Case study: a minibinder for a DUF5615 family PIN-like protein

The target is a DUF5615 family PIN-like protein from Bacteria, and the binder is a minibinder of 89 residues.

Target sequence: MKILLDHNLDRRLKNSLSDFECWTTQEMGWSNAQNGELLSLAEVEGFAVLLTADANIKAQQNLSGRLISVLVLRALNNRLVTHIEMLEDVRSELSKIRKGEVVEIFHR

Starting design: NQQLARELRRDYRRAEQALRRLQAARGDRQEERRFRRFLRAVRRYSRAWVRFKNANRGQGPGLQEVDQKADYMFGPARDYAAKYPAAAQ

The two are predicted to dock like this:
């Protein structure tokens, strides 16, 4: 399963996702891509999931018919340690996420 | 930059040609083979598109046509990738 980390995530988070093939938008040269453009580029390159902190993507984008799914990290802050605490829930959702879903994970 | 625009047009034409051959395929074996060729062409095109967009961000109305052409290519790429997921890896 190929995972794309959005540029609003700390790049070091991929070190805690070594069990997946993980790439950042910066590594792909997509740091300036808008969400719709980003989703299309990711699909063409074979990404299964976009991991993001952008809570607005669910309202902005219609993922019906897309191959890529979106996993949104919702937390009071977006520090690395906060997102690391969410990774068990991320792994659980990755095991069951379906094409074209937008799934939100809330930090407690 | 005129060079990025020439590369974008060239890669678009090559992807479009590969798409036409794919749509004319007879049988799943030929269709999957031609999809693999189309996928390589559309990936090259998508990289040229990103380079063009990065160099021309905020440059005005020419980008709308560029984006519409990209949508024409990414749609079929998605549709055939759903049919041949192993080929899309």
């Amino acid at each position: 399963m190929k995972i794309l980390l959005d540029h609003n995530l700390d790049r070091r988070l991929k070190n805690s996702l070594s069990d997946f093939e993980c790439w950042t938008t910066q590594e792909m040269g997509w740091s300036n891509a808008q969400n719709g453009e980003l989703l299309s580029l990711a699909e063409v390159e074979g990404f299964a999931v976009l991991l993001t902190a952008d809570a607005n993507i669910k309202a902005q984008q219609n993922l019906s018919g897309r191959l890529i799914s979106v996993l949104v990290l919702r937390a009071l802050n977006n520090r690395l340690v906060t997102h690391i605490e969410m990774l068990e829930d991320v792994r659980s959702e990755l095991s069951k996420i379906r094409k074209g879903e937008v799934v939100e994970i809330f930090h407690r | 930059n005129q060079q990025l625009a020439r590369e974008l047009r060239r890669d678009y034409r090559r992807a479009e040609q590969a798409l036409r051959r794919l749509q004319a395929a007879r049988g799943d074996r030929q269709e999957e083979r031609r999809f693999r060729r189309f996928l390589r062409a559309v990936r090259r095109y998508s990289r040229a598109w990103v380079r063009f967009k990065n160099a021309n961000r905020g440059q005005g109305p020419g980008l709308q046509e560029v984006d519409q052409k990209a949508d024409y290519m990414f749609g079929p790429a998605r549709d055939y990738a759903a049919k041949y997921p192993a080929a899309a890896q």

Everything reported here, structures and outcomes alike, is computed rather than measured: the effect of each sequence change is inferred from how a structure prediction model rates the interface.

Step 1. The first substitution is K53Y, in the binder's second helix. In the starting design, which is the first working design, Lys53 forms a salt bridge with the target's Glu37. The variant ranks far lower, and the working design is kept. The model no longer settles on a confident placement of the binder, so no contacts can be read for Tyr53. A likely reason is charge: tyrosine is large and aromatic but carries no positive charge to offer Glu37.

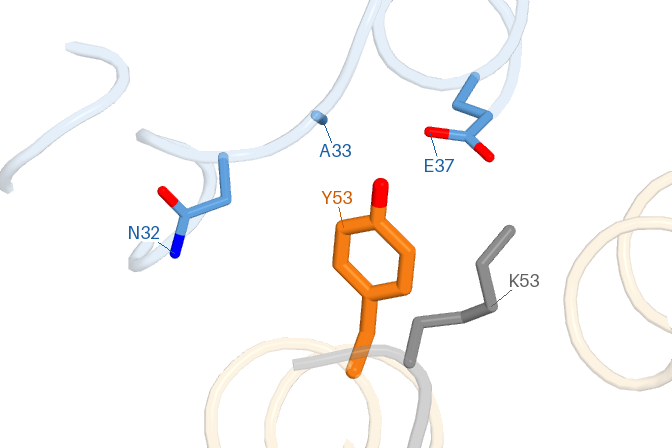
K53Y in close-up, with the old side chain in gray, the new one in orange and the target's Asn32, Ala33 and Glu37 in blue. The close-ups each come from a single predicted structure, whose polar contacts are dashed; the text follows the consensus of the predictions, so the two can differ.

Step 2. R47S changes another position on helix 2, two turns before Lys53. Arg47 makes a salt bridge with the target's Glu45. The calculation strongly disfavors serine here, and Arg47 stays. The predicted pose becomes uncertain, leaving nothing reliable to say about what Ser47 touches. Serine is short and neutral, so it probably cannot replace the attraction between arginine and the acidic Glu45.

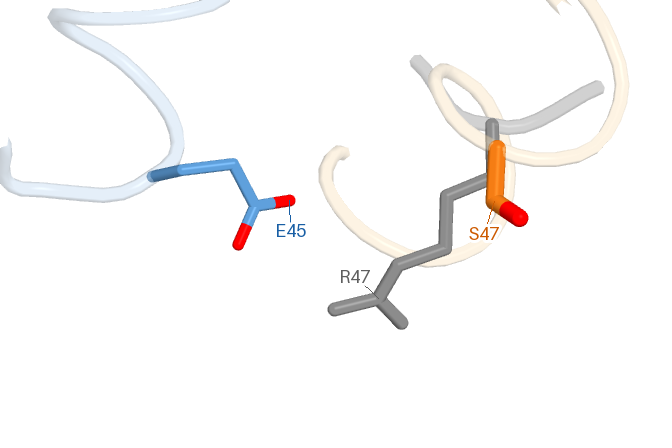
R47S in close-up, with the target's Glu45.

Step 3. R78V moves to the binder's third helix. Arg78 has a mixed setting: it pairs with the target's Glu43 in a salt bridge and lies against Arg66 and Leu67, although Arg66 carries the same charge. Valine is predicted to destabilize the complex severely, and the working design is unchanged. No trustworthy pose remains to show Val78's surroundings. The inference is that losing the pairing with Glu43 costs more than is gained by removing a positive charge from beside Arg66.

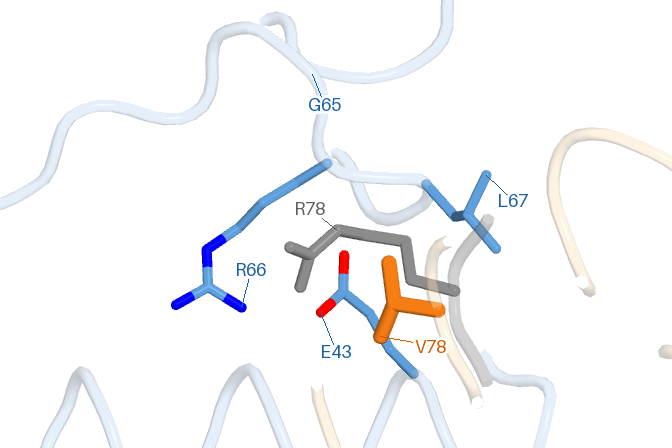
R78V in close-up, with the target's Glu43, Gly65, Arg66 and Leu67.

Step 4. Three substitutions are made together: R47P/K53E/F74A. Arg47 and Lys53, on helix 2, form salt bridges with the target's Glu45 and Glu37 respectively; Phe74, on helix 3, rests on Ser40 and Val44. The combination ranks far lower and is dropped. The model gives no dependable placement, and the three effects cannot be separated. On charge alone, K53E would be expected to hurt, since it sets one acid against another.

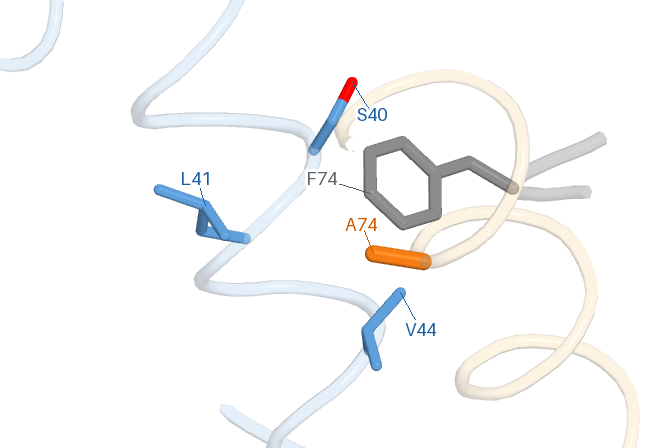
F74A from the triple variant R47P/K53E/F74A, laid onto the earlier design's pose, with the target's Ser40, Leu41 and Val44.

Step 5. R47Y/A77W/R78H is another triple change. Arg47 pairs with the target's Glu45, and Arg78 pairs with Glu43 while lying along Arg66 and Leu67. Ala77, next to Arg78 on helix 3, only grazes Val44. This set is also disfavored by a wide margin, so all three original residues remain. The binder's position is again unresolved. Two arginines that face target acids are lost at once, which may well matter, but the result does not show how much the bulky Trp77 contributes.

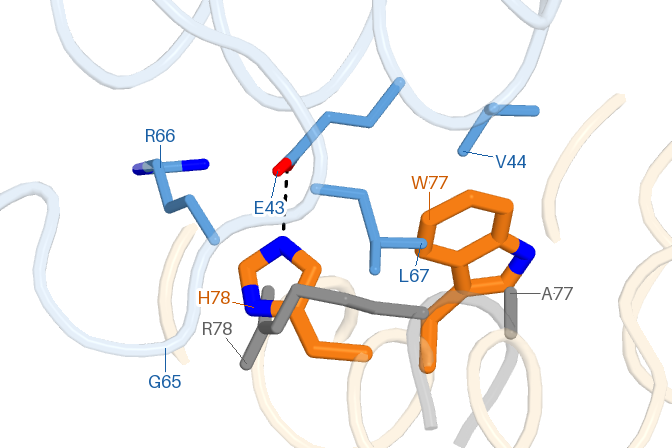
R78H and A77W from the triple variant R47Y/A77W/R78H, with the target's Glu43, Val44, Gly65, Arg66 and Leu67.

Step 6. R78Y tests an aromatic side chain alone at position 78 of helix 3, where arginine bridges to the target's Glu43 and covers part of Arg66 and Leu67. Tyrosine is predicted to destabilize the complex greatly, and Arg78 is retained. The model does not commit to a pose, so any new packing is unknown. Tyrosine has the size to cover a surface, but it lacks the positive charge that suits Glu43, which is the probable difficulty.

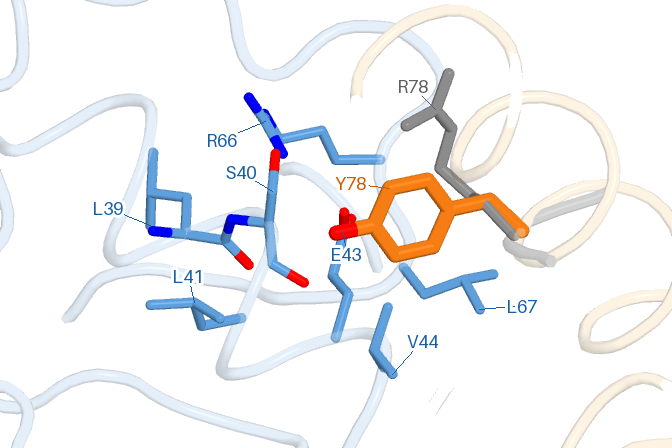
R78Y, laid onto the earlier design's pose, with the target's Leu39, Ser40, Leu41, Glu43, Val44, Arg66 and Leu67.

Step 7. W49S alters the middle of helix 2. Trp49 is a large aromatic residue lying against the target's Glu37 and Leu41. With serine in its place the variant ranks far lower, and the tryptophan stays in the working design. The predicted arrangement loses its certainty, so Ser49 has no contacts to report. Serine is small and polar, and it presumably leaves Leu41 without a greasy partner.

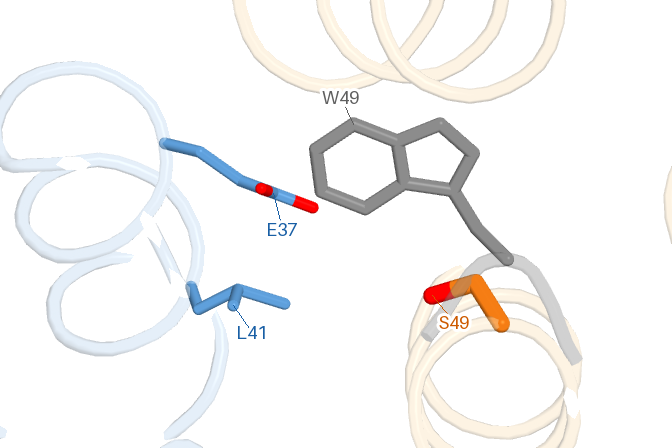
W49S in close-up, with the target's Glu37 and Leu41.

Step 8. R78N places a polar, uncharged residue at position 78, in exchange for the arginine that pairs with the target's Glu43 and touches Arg66 and Leu67. The calculation disfavors it heavily, and the working design stands. There is once more no firm pose to interpret. Asparagine can form hydrogen bonds, but it is shorter than arginine and neutral, so polarity by itself does not seem to be enough beside Glu43.

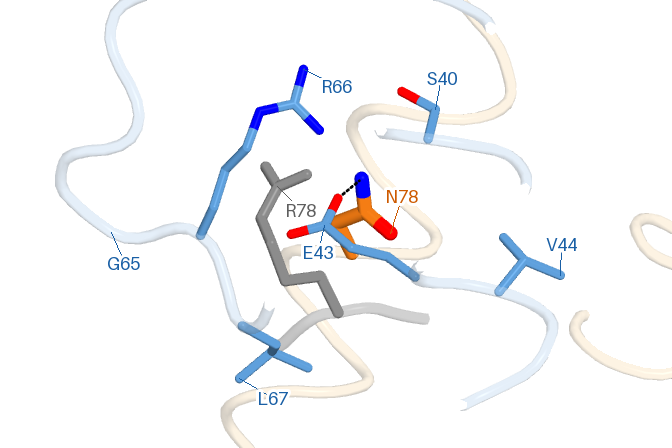
R78N in close-up, with the target's Ser40, Glu43, Gly65, Arg66 and Leu67.

Step 9. R43S is made near the start of the interface on helix 2. The side chain of Arg43 hydrogen-bonds to the backbone of the target's Val44 and also lies along Val44 and Glu45. Serine is predicted to weaken the complex drastically, so Arg43 is kept. The model cannot place this variant with confidence. Serine retains some hydrogen-bonding ability but is much shorter and has no charge, which likely leaves this stretch of the target poorly covered.

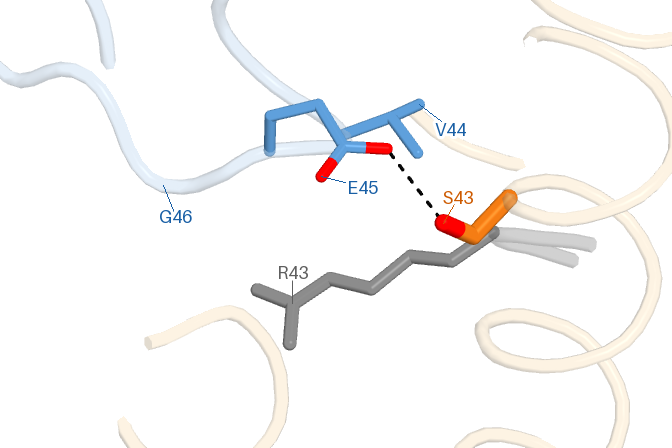
R43S in close-up, with the target's Val44, Glu45 and Gly46.

Step 10. R57P lies in the loop that follows helix 2. Arg57 hydrogen-bonds through its side chain to the backbone of the target's Asn32 and packs against the same residue. The variant ranks lower, a plain loss though not among the most severe, and the working design is not altered. Pro57 keeps no lasting contact with the target. Proline's side chain cannot form hydrogen bonds, which fits the loss of the link to Asn32.

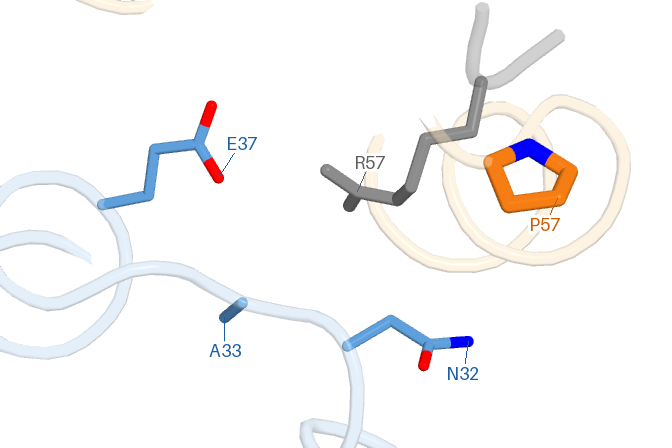
R57P in close-up, with the target's Asn32, Ala33 and Glu37.

Step 11. V42L/R57Q/D67E combines three sites. Val42, on helix 2, scarcely meets the target's Val44; Arg57, in the loop, holds Asn32; Asp67, on helix 3, sits near Glu37, an acid close to an acid. The set is disfavored, clearly but not extremely, and none of it is carried forward. Leu42 now packs against Val44, while Gln57 and Glu67 have no steady contact with the target. The gain at position 42 does not offset the rest. The missing Arg57 contacts are a plausible cause, but the three changes are not tested apart here.

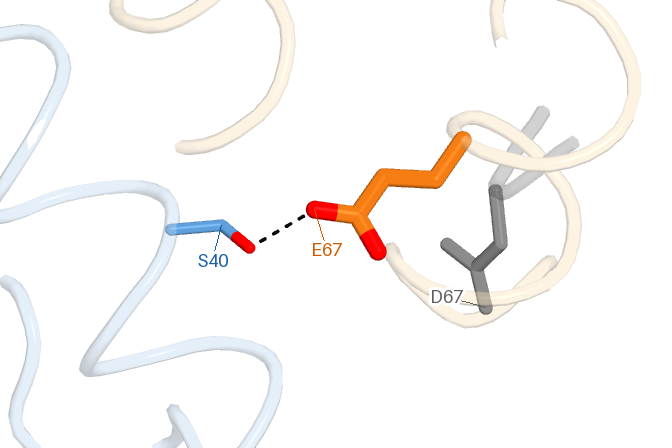
D67E from the triple variant V42L/R57Q/D67E, with the old binder laid onto the new pose and the target's Ser40.

Step 12. A81M is a single substitution toward the end of helix 3, where Ala81 makes only slight contact with the target's Leu67. It is predicted to stabilize the complex by a large margin, and Met81 enters the working design. The new side chain packs on Glu43, Val44 and Leu67, and elsewhere the binder's Asn54 gains a hydrogen bond to Asn32. Methionine is longer and more hydrophobic than alanine, so it probably fills space beside Val44 and Leu67 that alanine leaves open.

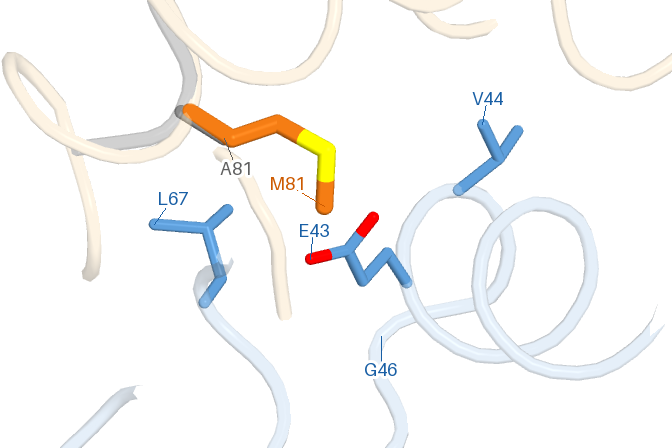
A81M in close-up, with the target's Glu43, Val44, Gly46 and Leu67.

Step 13. E65R/D67N/Y84F is applied to the design carrying Met81. Glu65, on helix 3, and Tyr84, in the loop beyond it, have no steady contact with the target; Asp67 lies near Glu37, with like charges facing. The trio ranks higher, and all three substitutions join the working design. Arg65 and Phe84 still make no steady contact, and Asn67 only brushes Glu37. Easing the repulsion at Glu37 is a reasonable explanation, but the contacts cannot divide the benefit among the three.

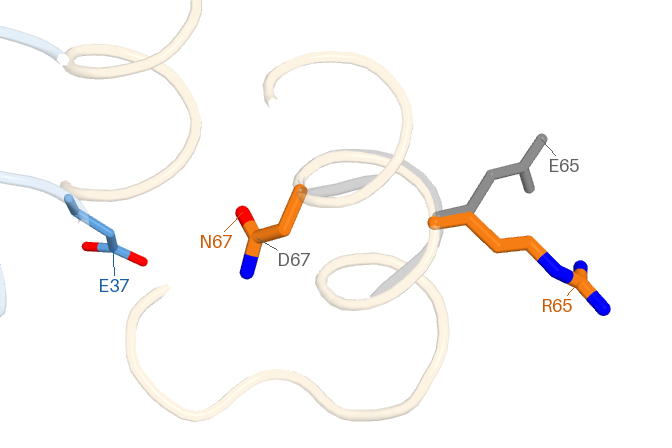
D67N and E65R from the triple variant E65R/D67N/Y84F, with the target's Glu37.

Step 14. F74Y adds a hydroxyl group to the aromatic ring on helix 3 that rests against the target's Ser40 and Val44. The variant is disfavored, and Phe74 remains. Tyr74 still packs on the same two residues. Contacts even appear elsewhere: Val42 packs on Val44, and Lys53 packs on Glu37 and hydrogen-bonds to the backbone of Asn32. The contact picture therefore does not explain the lower rank. One possibility is that the added polar group is poorly accommodated.

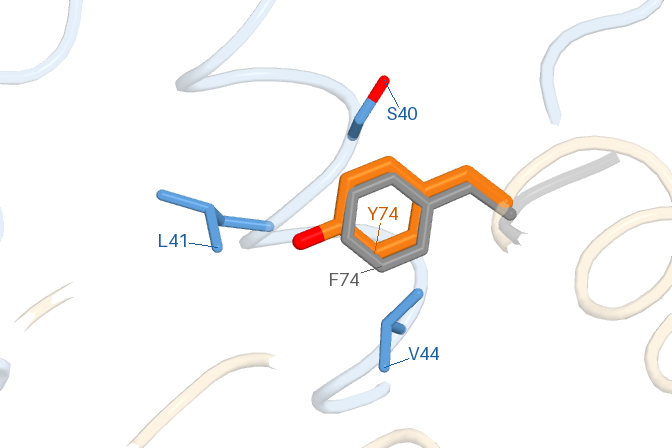
F74Y in close-up, with the target's Ser40, Leu41 and Val44.

Step 15. R43V returns to the helix 2 arginine that hydrogen-bonds to the backbone of the target's Val44 and lies over Val44 and Glu45. The calculation places valine far below the working design, which keeps Arg43. No confident pose emerges, so its contacts are unknown. Valine is hydrophobic, as is Val44, yet it can neither form the side-chain hydrogen bond nor offer a charge to Glu45. That shortfall is the likely reason.

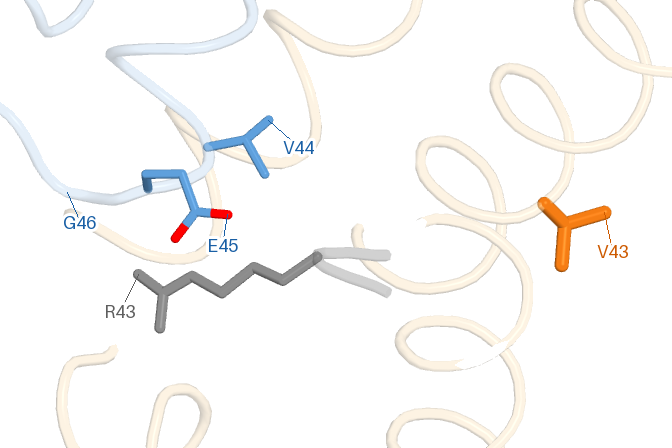
R43V, laid onto the earlier design's pose, with the target's Val44, Glu45 and Gly46.

Step 16. M81W exchanges the methionine on helix 3, which packs on the target's Glu43, Val44 and Leu67, for the largest natural side chain. The predicted loss is large, and Met81 stays. Trp81 keeps only its packing on Leu67. Nearby, Arg43 no longer packs on Glu45, nor Arg78 on Glu43. More bulk is thus not more contact at this position; tryptophan is probably too big and rigid for the space that methionine fills.

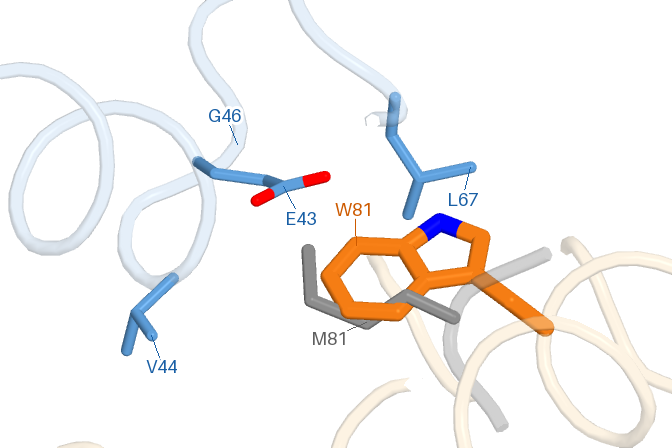
M81W in close-up, with the target's Glu43, Val44, Gly46 and Leu67.

Step 17. W49F trades one aromatic residue for a smaller one at the helix 2 position that packs on the target's Glu37 and Leu41. The variant ranks higher, and Phe49 becomes part of the working design. It touches the same two residues as tryptophan did, and the binder's Phe74 now reaches Leu41 as well. The smaller ring may allow a better fit around Leu41 while remaining hydrophobic.

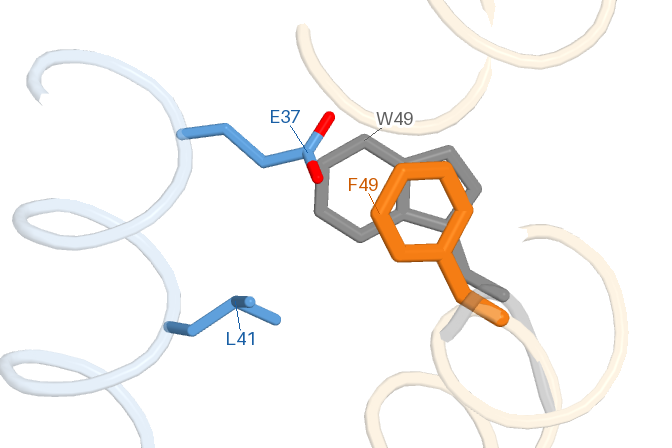
W49F in close-up, with the target's Glu37 and Leu41.

Step 18. A82G removes a methyl group on helix 3, beside Met81, where Ala82 just reaches the target's Leu67. The result is essentially level with the working design, so Ala82 is retained. Gly82 has the same faint contact with Leu67. Arg78 gains a hydrogen bond to Ser40, while Met81 loses its packing on Leu67. These shifts may roughly cancel, which would agree with a neutral outcome.

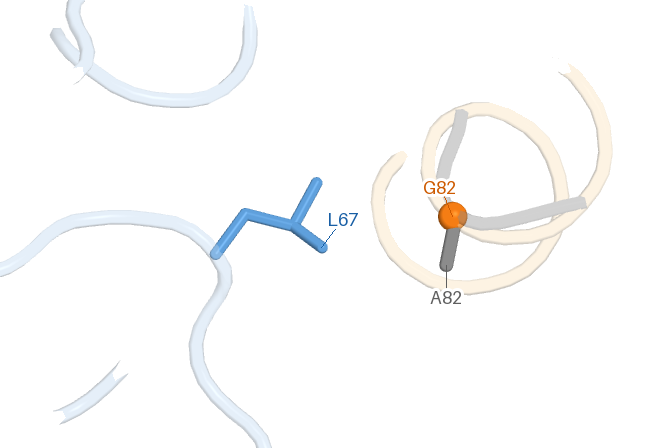
A82G in close-up, with the target's Leu67.

Step 19. R43M puts a long, flexible, uncharged side chain in place of the arginine that hydrogen-bonds to the backbone of the target's Val44 and packs on Val44 and Glu45. It is predicted to destabilize the complex severely, and Arg43 is kept. The model finds no pose it can support. Methionine comes nearer to arginine's length than serine or valine does, so length alone appears insufficient; the missing charge and hydrogen bonding are the likelier problem.

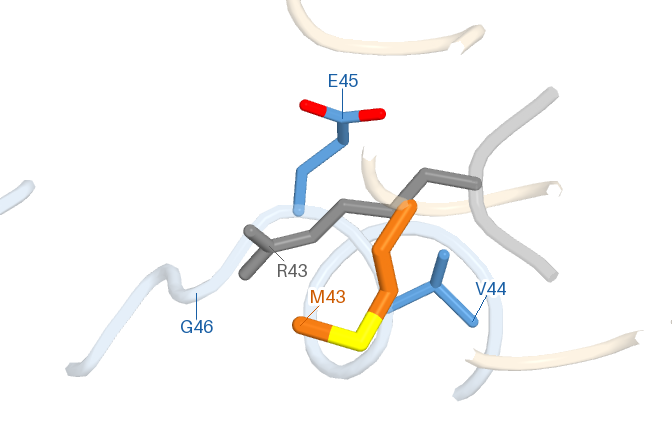
R43M in close-up, with the target's Val44, Glu45 and Gly46.

The best design overall is the working design as it stands after step 17. It differs from the start by W49F, E65R, D67N, A81M and Y84F, ranks far higher than the starting design, and has a confidently predicted interface.

Final design: NQQLARELRRDYRRAEQALRRLQAARGDRQEERRFRRFLRAVRRYSRAFVRFKNANRGQGPGLQRVNQKADYMFGPARDYMAKFPAAAQ

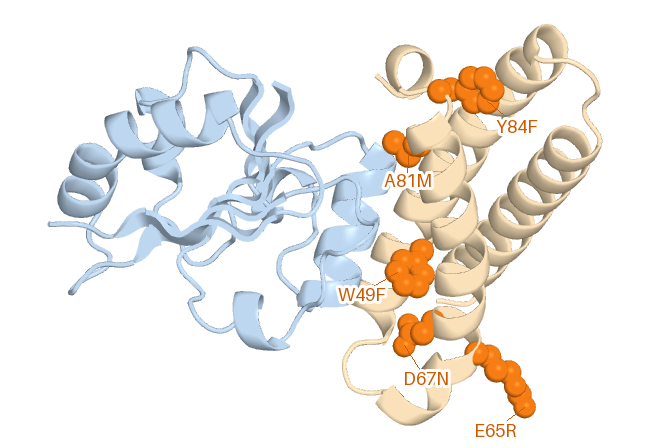
The whole final complex, with the target in pale blue, the binder in pale orange and the side chains that differ from the start shown as orange spheres.

What this target wants from a binder, as far as the predictions show, is positive charge around a modest hydrophobic center. Its acidic residues Glu37, Glu43 and Glu45 are met by the binder's Lys53, Arg78 and Arg47. The predictions favor keeping all three: every change tried at these positions ranks far lower, alone or in combination. Arg43 belongs with them, since serine, valine and methionine all fail there in the calculation; it seems to need both reach and the ability to hydrogen-bond to the backbone of Val44. In the loop, Arg57 is favored for its hold on Asn32. Proline alone is worse there, and glutamine is worse in company with two other changes.

Between these charges, Leu41, Val44 and Leu67 call for hydrophobic side chains of the right size. Position 49 favors an aromatic residue, phenylalanine over tryptophan, and disfavors serine. Position 74 favors phenylalanine over tyrosine, and position 81 favors methionine over both alanine and tryptophan. Position 82 appears indifferent to the loss of a methyl group.

The predictions advise against placing neutral residues opposite the target's acids, and against assuming that a larger side chain will pack better. An acidic residue near Glu37 also looks unwise, though less certainly: the evidence at positions 53 and 67 comes only from substitutions made in groups.